Candidate by candidate: nanobody substitutions against a bacterial DUF2695 domain-containing protein

The target was a DUF2695 domain-containing protein from Bacteria, and the binder was a nanobody of 120 residues.

Target sequence: MLQEWKKQQKLDFEKSLPMSREYFEGLFDYLDIKLEKGCSHNQKLTIEYLQKYELEEERILSWLRDNGGYCDCEILMNVEEKFY

Starting nanobody, the first template: EVQLVESGGGLVQAGGSLRLSCAASGFTFSGSSMTWYRQAPGKEREWVAAINRNGRIRYADSVKGRFTISRDNSKNTVYLQMNSLKPEDTAVYYCNVNAYISDDDIEFYWGQGTQVTVSS

Modelled complex:
Amino acid sequence: MLQEWKKQQKLDFEKSLPMSREYFEGLFDYLDIKLEKGCSHNQKLTIEYLQKYELEEERILSWLRDNGGYCDCEILMNVEEKFY
Amino acid sequence: EVQLVESGGGLVQAGGSLRLSCAASGFTFSGSSMTWYRQAPGKEREWVAAINRNGRIRYADSVKGRFTISRDNSKNTVYLQMNSLKPEDTAVYYCNVNAYISDDDIEFYWGQGTQVTVSS
Repeated sequence: MLQEWKKQQKLDFEKSLPMSREYFEGLFDYLDIKLEKGCSHNQKLTIEYLQKYELEEERILSWLRDNGGYCDCEILMNVEEKFY
Repeated sequence: EVQLVESGGGLVQAGGSLRLSCAASGFTFSGSSMTWYRQAPGKEREWVAAINRNGRIRYADSVKGRFTISRDNSKNTVYLQMNSLKPEDTAVYYCNVNAYISDDDIEFYWGQGTQVTVSS
């Protein structure tokens, strides 16, 4: 019963993604490289990524904030771990 | 020219094992994320296992404990060791590699897939 509840939560997370997993994996790789120079404490690099691949900005940025990614570095620190 | 070639698929009895490989050519993918997906007839593609640039690994619950993902950067190859195979694992298996081409570009490479068929 507890195991089935945990499994259902994982299924709900995957279904809740505002873009496909491969685009999230690409975002994390992109931010890792770009943030070598430091973080501006905003979502600027993420916005550049979303614009480059013509992804929906408002919904995805809101989802990232709801999951602990208020800036580019928090996306790596807090959001990526939800995928691993 | 970049190519991804999956191999190692085939027909196997339930309870058996297979080892899939995804080999890259024309491109070095160290430092990139790698993901295995699968798609059964009439179903949506689902992720199976992922290994990121830092070596962190995640499995779908349906395969955890039975499948093992690994990478060998010296061979530009990612592996999926599949043990205790079930008929439900029957699918075409795809690898996906994200490659950082330049400061501004990530390329998303997909292989053509390898068929895995598990019989009772």

Nothing here was tested at the bench: the structures, and every gain or loss in binding, are a model's predictions. Residues are numbered sequentially along each chain, not by an antibody scheme.

1. The first candidate carried N96H, a substitution at the start of CDR3. It was predicted to bind about as well as the template, which stayed in place. Asn96 had made only slight contact with the target's Glu22, while His96 packed against it. Elsewhere, the binder's Thr35 gained a hydrogen bond to the target's Glu25, and the side chain of Arg58 moved its hydrogen bond from the backbone of the target's Tyr84 to that of Lys82. The closer contact at Glu22 may simply have been too small a change to matter.

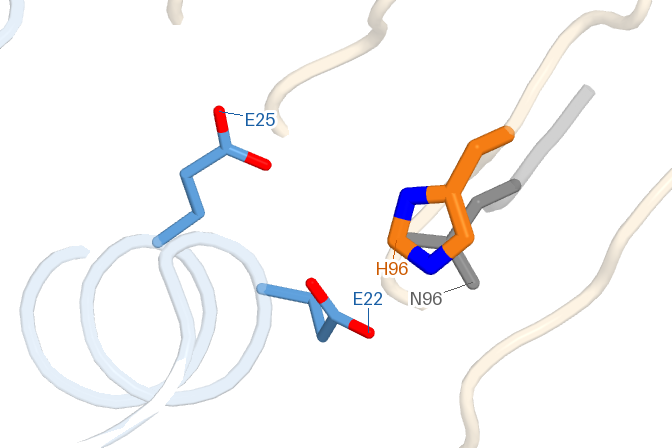
Close-up of N96H, with the old side chain in gray, the new one in orange and the target's Glu22 and Glu25 in blue. Only one of the repeated predictions is pictured each time, with dashes for its possible hydrogen bonds; the text goes by what most predictions agree on, which may be fewer bonds.

2. The next candidate carried I57T, in CDR2. By the model, it was less likely to bind, and the template was kept. Ile57 had sat at the edge of the interface, with a light touch on the target's Tyr84. The model did not settle on a reliable arrangement for Thr57, so there were no new contacts to compare. One plausible reading is that the smaller, more polar threonine offered less greasy surface to that aromatic ring.

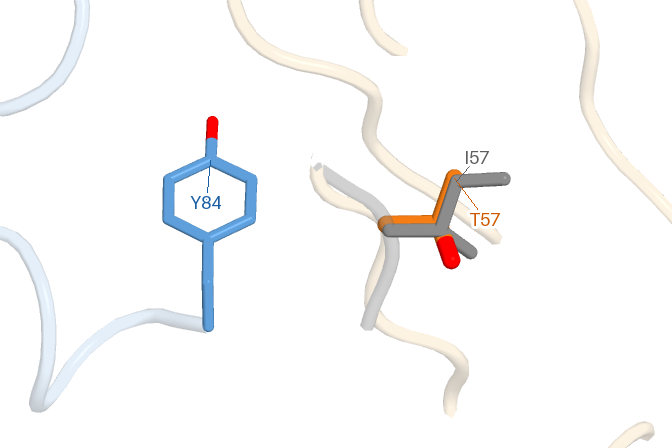
Close-up of I57T beside the target's Tyr84.

3. In this candidate the substitution was S32R, in CDR1. It was predicted to bind more weakly than the template, which was carried forward unchanged. Ser32 had brushed against the target's Asp29, and no trustworthy placement emerged for Arg32. On charge alone, arginine ought to have suited an aspartate. Its much greater bulk may have been the difficulty, but the contacts could not confirm that.

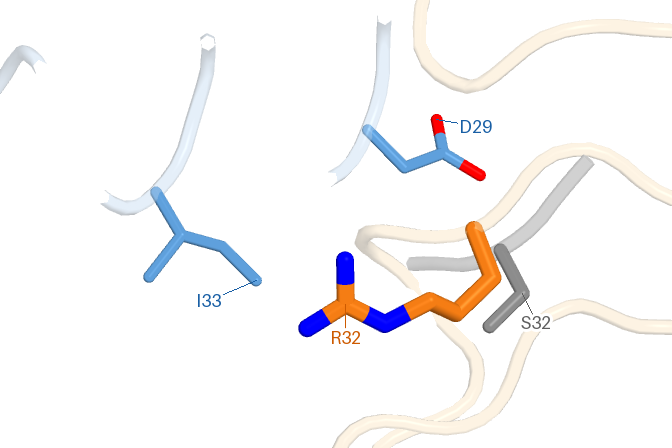
Close-up of S32R, with the target's Asp29 and Ile33.

4. Position 96 came up again, this time as N96S. The substitution was predicted to impair binding, so Asn96 remained in the template. That asparagine had only a marginal contact with the target's Glu22, and the model gave no dependable position for Ser96. Serine is still polar but shorter, so it may have reached the glutamate less well.

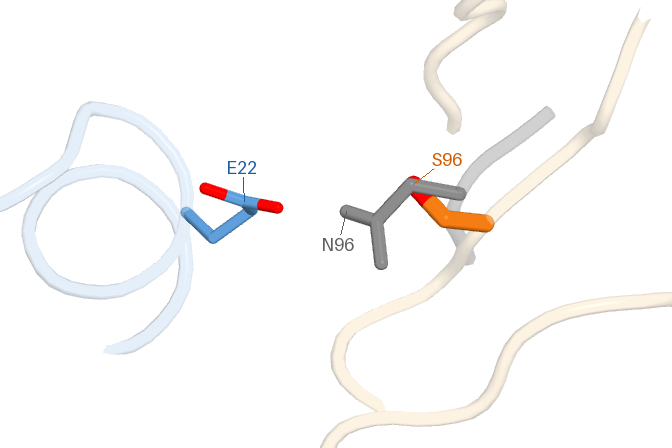
Close-up of N96S near the target's Glu22.

5. This candidate combined I57L in CDR2 with F108G in CDR3. The pair was predicted to bind more weakly, and neither substitution was kept. Ile57 had touched the target's Tyr84 lightly, whereas Phe108 had packed on the target's Tyr23, Gly26 and Tyr53. Neither new residue was placed with confidence. Glycine has no side chain with which to fill that aromatic contact, which probably counted against the pair, but the two effects were never separated.

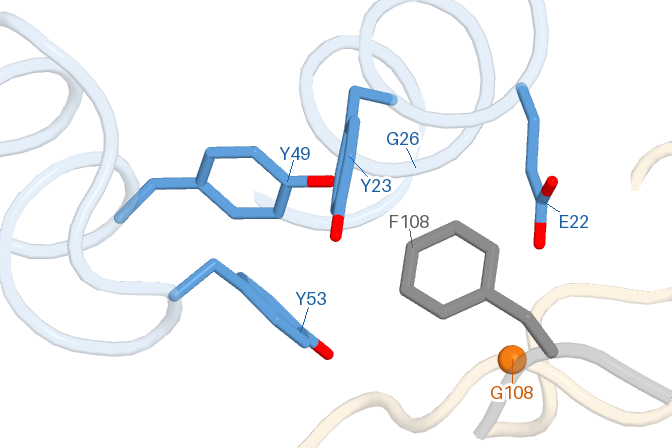
Close-up of F108G, with the target's Glu22, Tyr23, Gly26, Tyr49 and Tyr53.

6. The substitution here was N96E. The model rated this candidate less likely to bind, and the template did not change. Neutral Asn96, lightly touching the target's Glu22, had given way to a negatively charged side chain, for which no convincing arrangement was found. Two like charges facing each other would be expected to repel, and that is the likeliest reason for the loss.

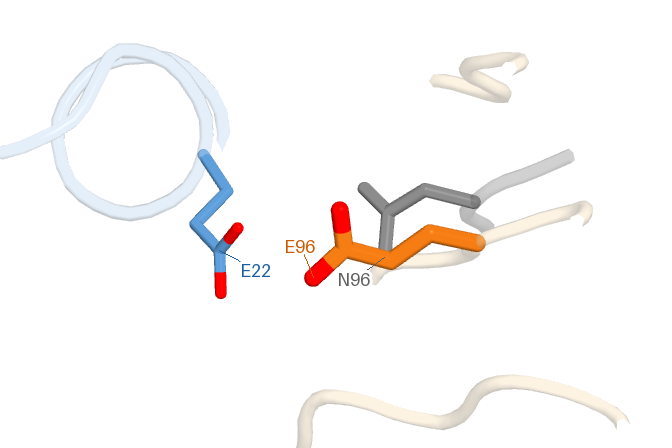
Close-up of N96E near the target's Glu22.

7. Next came R56F, in CDR2. Predicted binding was essentially unchanged, and the template stayed as it was. Arg56 had packed on the target's Tyr84, and so did Phe56. Around it, the side chain of Arg58 gained a hydrogen bond to the backbone of the target's Lys82, while Arg53 stopped packing on the target's Phe28 and Phe108 stopped packing on its Gly26. Either large side chain could apparently cover Tyr84, which may be why the swap made so little difference.

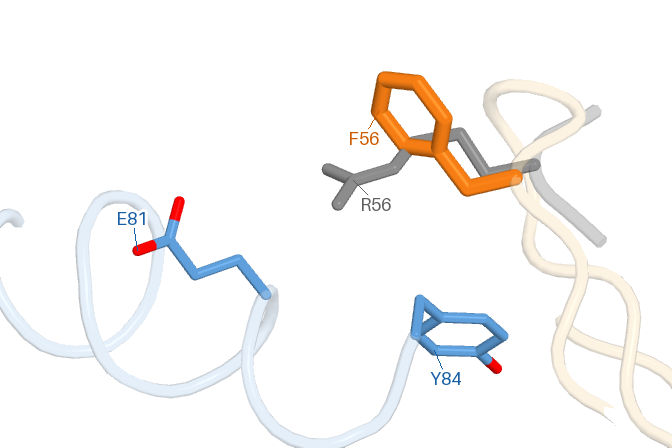
Close-up of R56F, with the target's Glu81 and Tyr84.

8. Two substitutions were joined in this candidate: I51F in CDR2 and N98H in CDR3. Together they were predicted to impair binding, and the template was retained. Ile51 had made a minor contact with the target's Tyr84. Asn98 had lain close to the target's Glu22, Glu25, Gly26 and Asp29 without gripping any of them firmly. The model was unsure where both new side chains went, so this result could not say which of them did the harm.

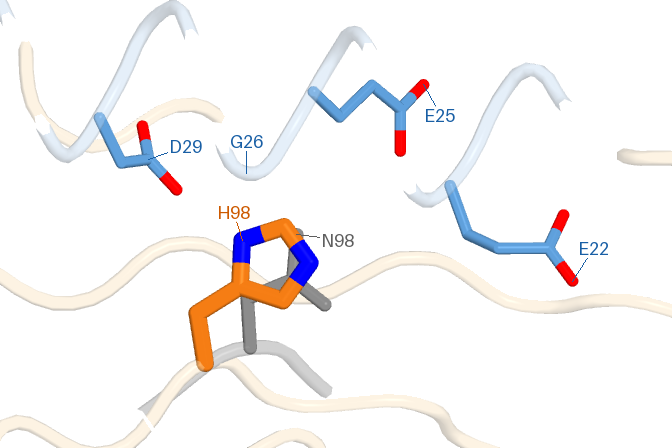
Close-up of N98H, with the target's Glu22, Glu25, Gly26 and Asp29.

9. This candidate carried N98H by itself. It, too, was predicted to bind more weakly than the template, which was left alone. Histidine at 98 was therefore unfavorable without any help from I51F, whose own effect stayed unknown. His98 again had no reliable placement near the target's Glu22, Glu25, Gly26 and Asp29, so the contacts did not explain the loss.

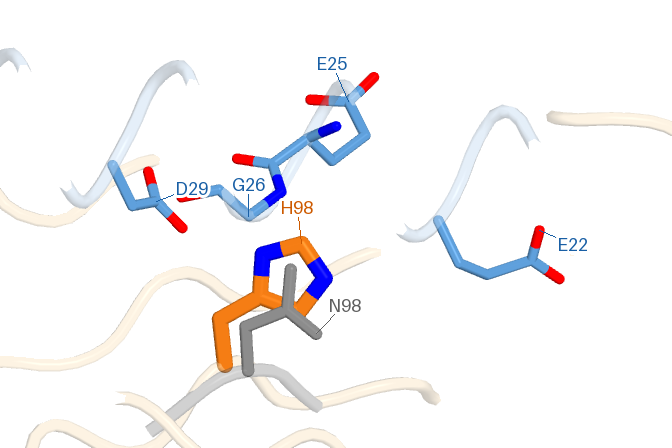
Close-up of N98H as a single substitution, with the target's Glu22, Glu25, Gly26 and Asp29.

10. The substitution was D105Y, near the middle of CDR3. It was predicted to improve binding, and Tyr105 entered the template. Asp105 had formed a salt bridge with the target's Lys52; Tyr105 gave that up and packed on the target's Tyr53 instead. An aromatic side chain suits an aromatic neighbor, and here that packing seems to have been worth more than the charge pair.

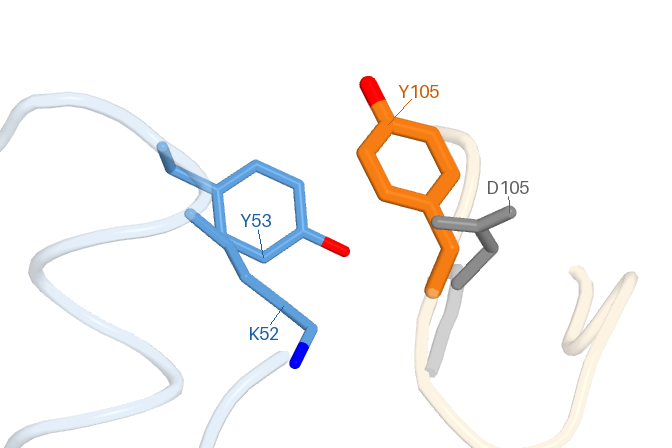
Close-up of D105Y, with the target's Lys52 and Tyr53.

11. N96H was then tried on the template containing Tyr105. This time it was predicted to bind more weakly, and Asn96 was kept. His96 packed on the target's Glu22, as it had in the first candidate. Elsewhere, though, the binder lost the hydrogen bond from the backbone of Ser33 to the target's Asp29, along with Asn52's hydrogen bond to Glu80 and its packing on Tyr84. Those distant losses may have outweighed the local gain.

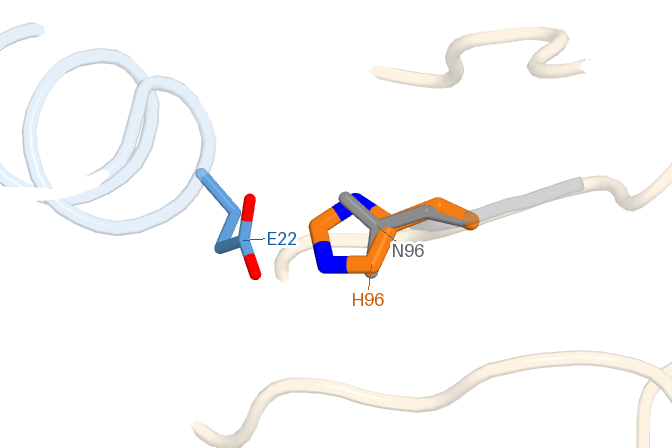
Close-up of N96H, made alongside Tyr105, with the target's Glu22.

12. This candidate carried A50V, at the start of CDR2. The model saw no real difference in binding, and the template kept Ala50. The alanine had packed on the target's Tyr84; Val50 did the same and also reached the target's Glu25. Valine is only slightly larger than alanine, so the extra contact was probably modest.

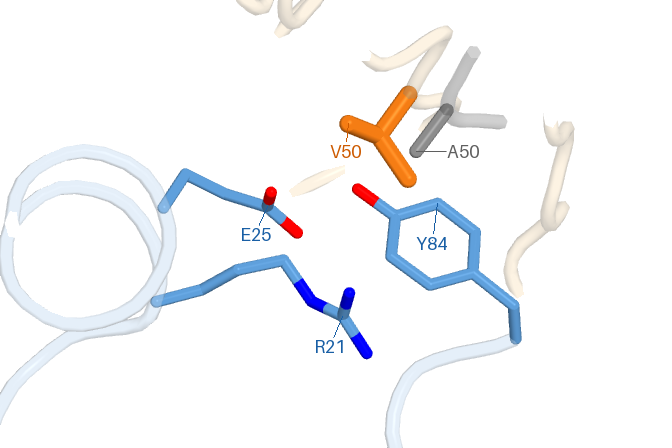
Close-up of A50V, with the target's Arg21, Glu25 and Tyr84.

13. Here N98R and I101P, both in CDR3, were made together. The candidate was predicted to bind more tightly, and both substitutions joined the template. Asn98 had hydrogen-bonded to the target's Asp29 and to the backbone of its Glu25. Arg98 formed salt bridges with both residues, and its positive charge plausibly suited that acidic pair. Position 101 had no steady target contact before or after. The binder also shifted on the target: Thr35 and Tyr37 gained hydrogen bonds to Glu25, and Tyr37 packed on Arg21, while Ser33's backbone bond to Asp29, Ala50's packing on Tyr84 and Asn52's bond to Glu80 were lost. How much each substitution contributed was not resolved.

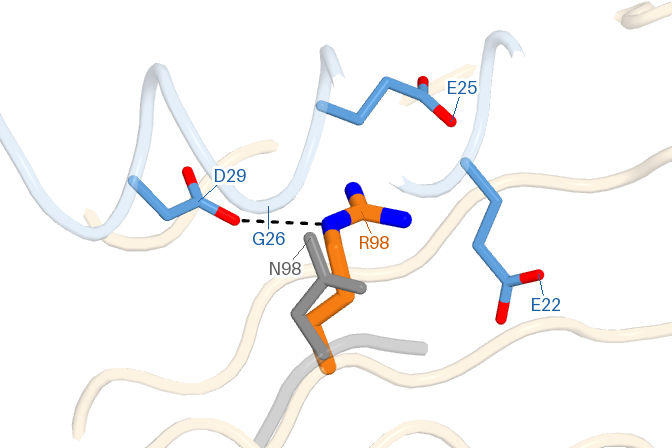
Close-up of N98R, with the target's Glu22, Glu25, Gly26 and Asp29.

14. The substitution was Y100T, also in CDR3. By the model, this candidate was more likely to bind, and Thr100 was taken into the template. Tyr100 had hydrogen-bonded to the target's Asp29 and packed on both Asp29 and Ile33. Thr100 kept only the packing on Ile33, and the binder's Asp103 no longer packed there. On paper the interface had lost contacts, so they did not account for the improvement.

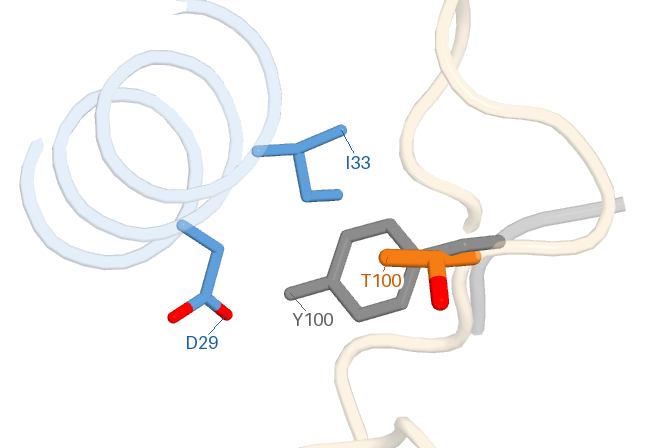
Close-up of Y100T, with the target's Asp29 and Ile33.

15. This candidate brought together A50V and R56N in CDR2 and N96H in CDR3. The trio was predicted to improve binding, and all three became part of the template. Val50 packed on the target's Tyr84, which Ala50 had only grazed. Asn56 gave up Arg56's salt bridge with the target's Glu81 and found no steady contact in its place. His96 kept Asn96's hydrogen bond to the target's Glu22 and packed on it as well. Asn54's hydrogen bond to the target's Asp32 and Trp110's packing on Glu22 disappeared. The fuller contacts at 50 and 96 may have helped, but the three were not tested apart on this template.

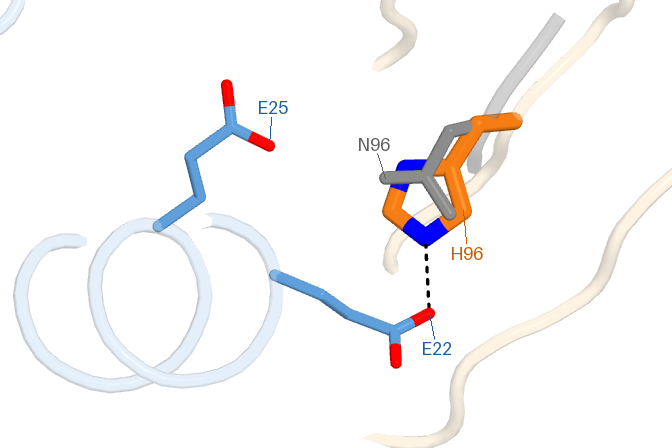
Close-up of N96H, made together with A50V and R56N, with the target's Glu22 and Glu25.

16. The substitution was Y105W. It was predicted to bind about as tightly as the template, so Tyr105 stayed. Tyr105 had packed on the target's Tyr53; the larger Trp105 spread over Tyr30, Glu48, Lys52 and Tyr53. Meanwhile the binder's Asp104 lost the hydrogen bond from its backbone to Lys52, which may have offset the added packing.

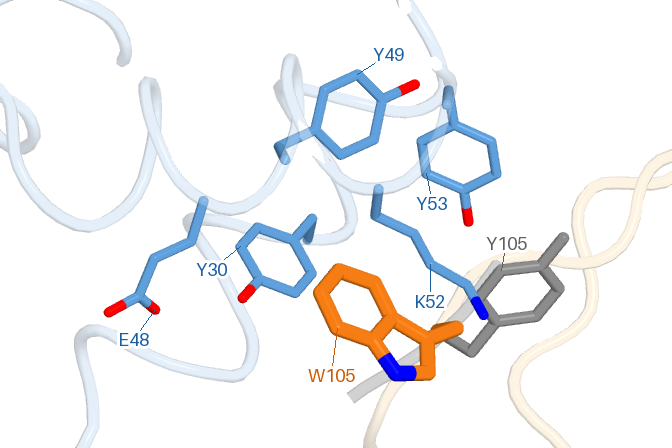
Close-up of Y105W, with the target's Tyr30, Glu48, Tyr49, Lys52 and Tyr53.

The best design overall was therefore the template set by candidate 15. It was predicted to bind far more tightly than the starting nanobody, from which it differed by A50V, R56N, N96H, N98R, Y100T, I101P and D105Y.

Best design: EVQLVESGGGLVQAGGSLRLSCAASGFTFSGSSMTWYRQAPGKEREWVAVINRNGNIRYADSVKGRFTISRDNSKNTVYLQMNSLKPEDTAVYYCHVRATPSDDYIEFYWGQGTQVTVSS

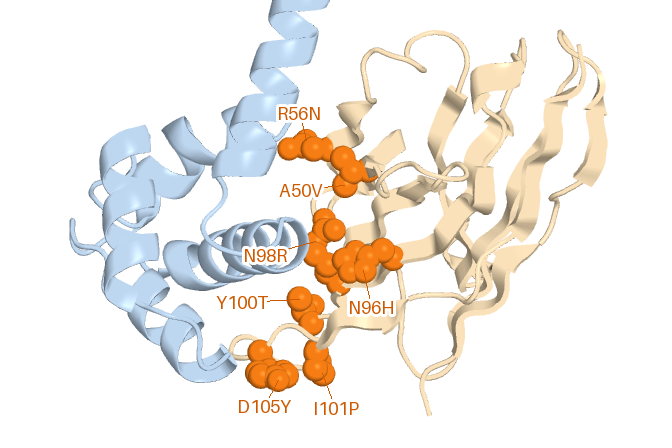
The whole complex, with the target in pale blue, the binder in pale orange and the side chains that differ from the start as orange spheres.

What did this target want from a binder, according to the predictions? Above all, a CDR3 that matched its mixture of acidic, basic and aromatic patches. Facing the target's Glu25 and Asp29, position 98 favored a positively charged arginine, though that was seen only together with I101P; histidine there was unfavorable. Position 105 favored a large aromatic residue against Tyr53, with tyrosine and tryptophan about equal and both ahead of aspartate. Phe108 packed nearby in the final model, and its one replacement, glycine, did poorly in a pair. Asp103 and Asp104 were never varied, but they formed salt bridges with the target's Lys37, Lys34 and Lys52, which argues for keeping acids there.

Position 96, beside the target's Glu22, was sensitive to its surroundings. Serine and glutamate looked unfavorable, while histidine ranged from neutral to harmful alone and appeared in a better design only with A50V and R56N. At position 100, threonine was favored over tyrosine, for reasons the contacts left open.

In CDR2, a small hydrophobic residue at 50 suited the target's Tyr84, with valine at least tolerated. Position 56 did not seem to need its arginine, and threonine at 57 was best avoided, as was arginine at 32 in CDR1. Arg53 and Asp61, both untouched, paired with the target's Asp32 and Lys10. The broad lesson the predictions favored was to set positive charge against the target's acids, negative charge against its lysines and aromatic bulk against Tyr53, and to recheck each substitution whenever the template changes.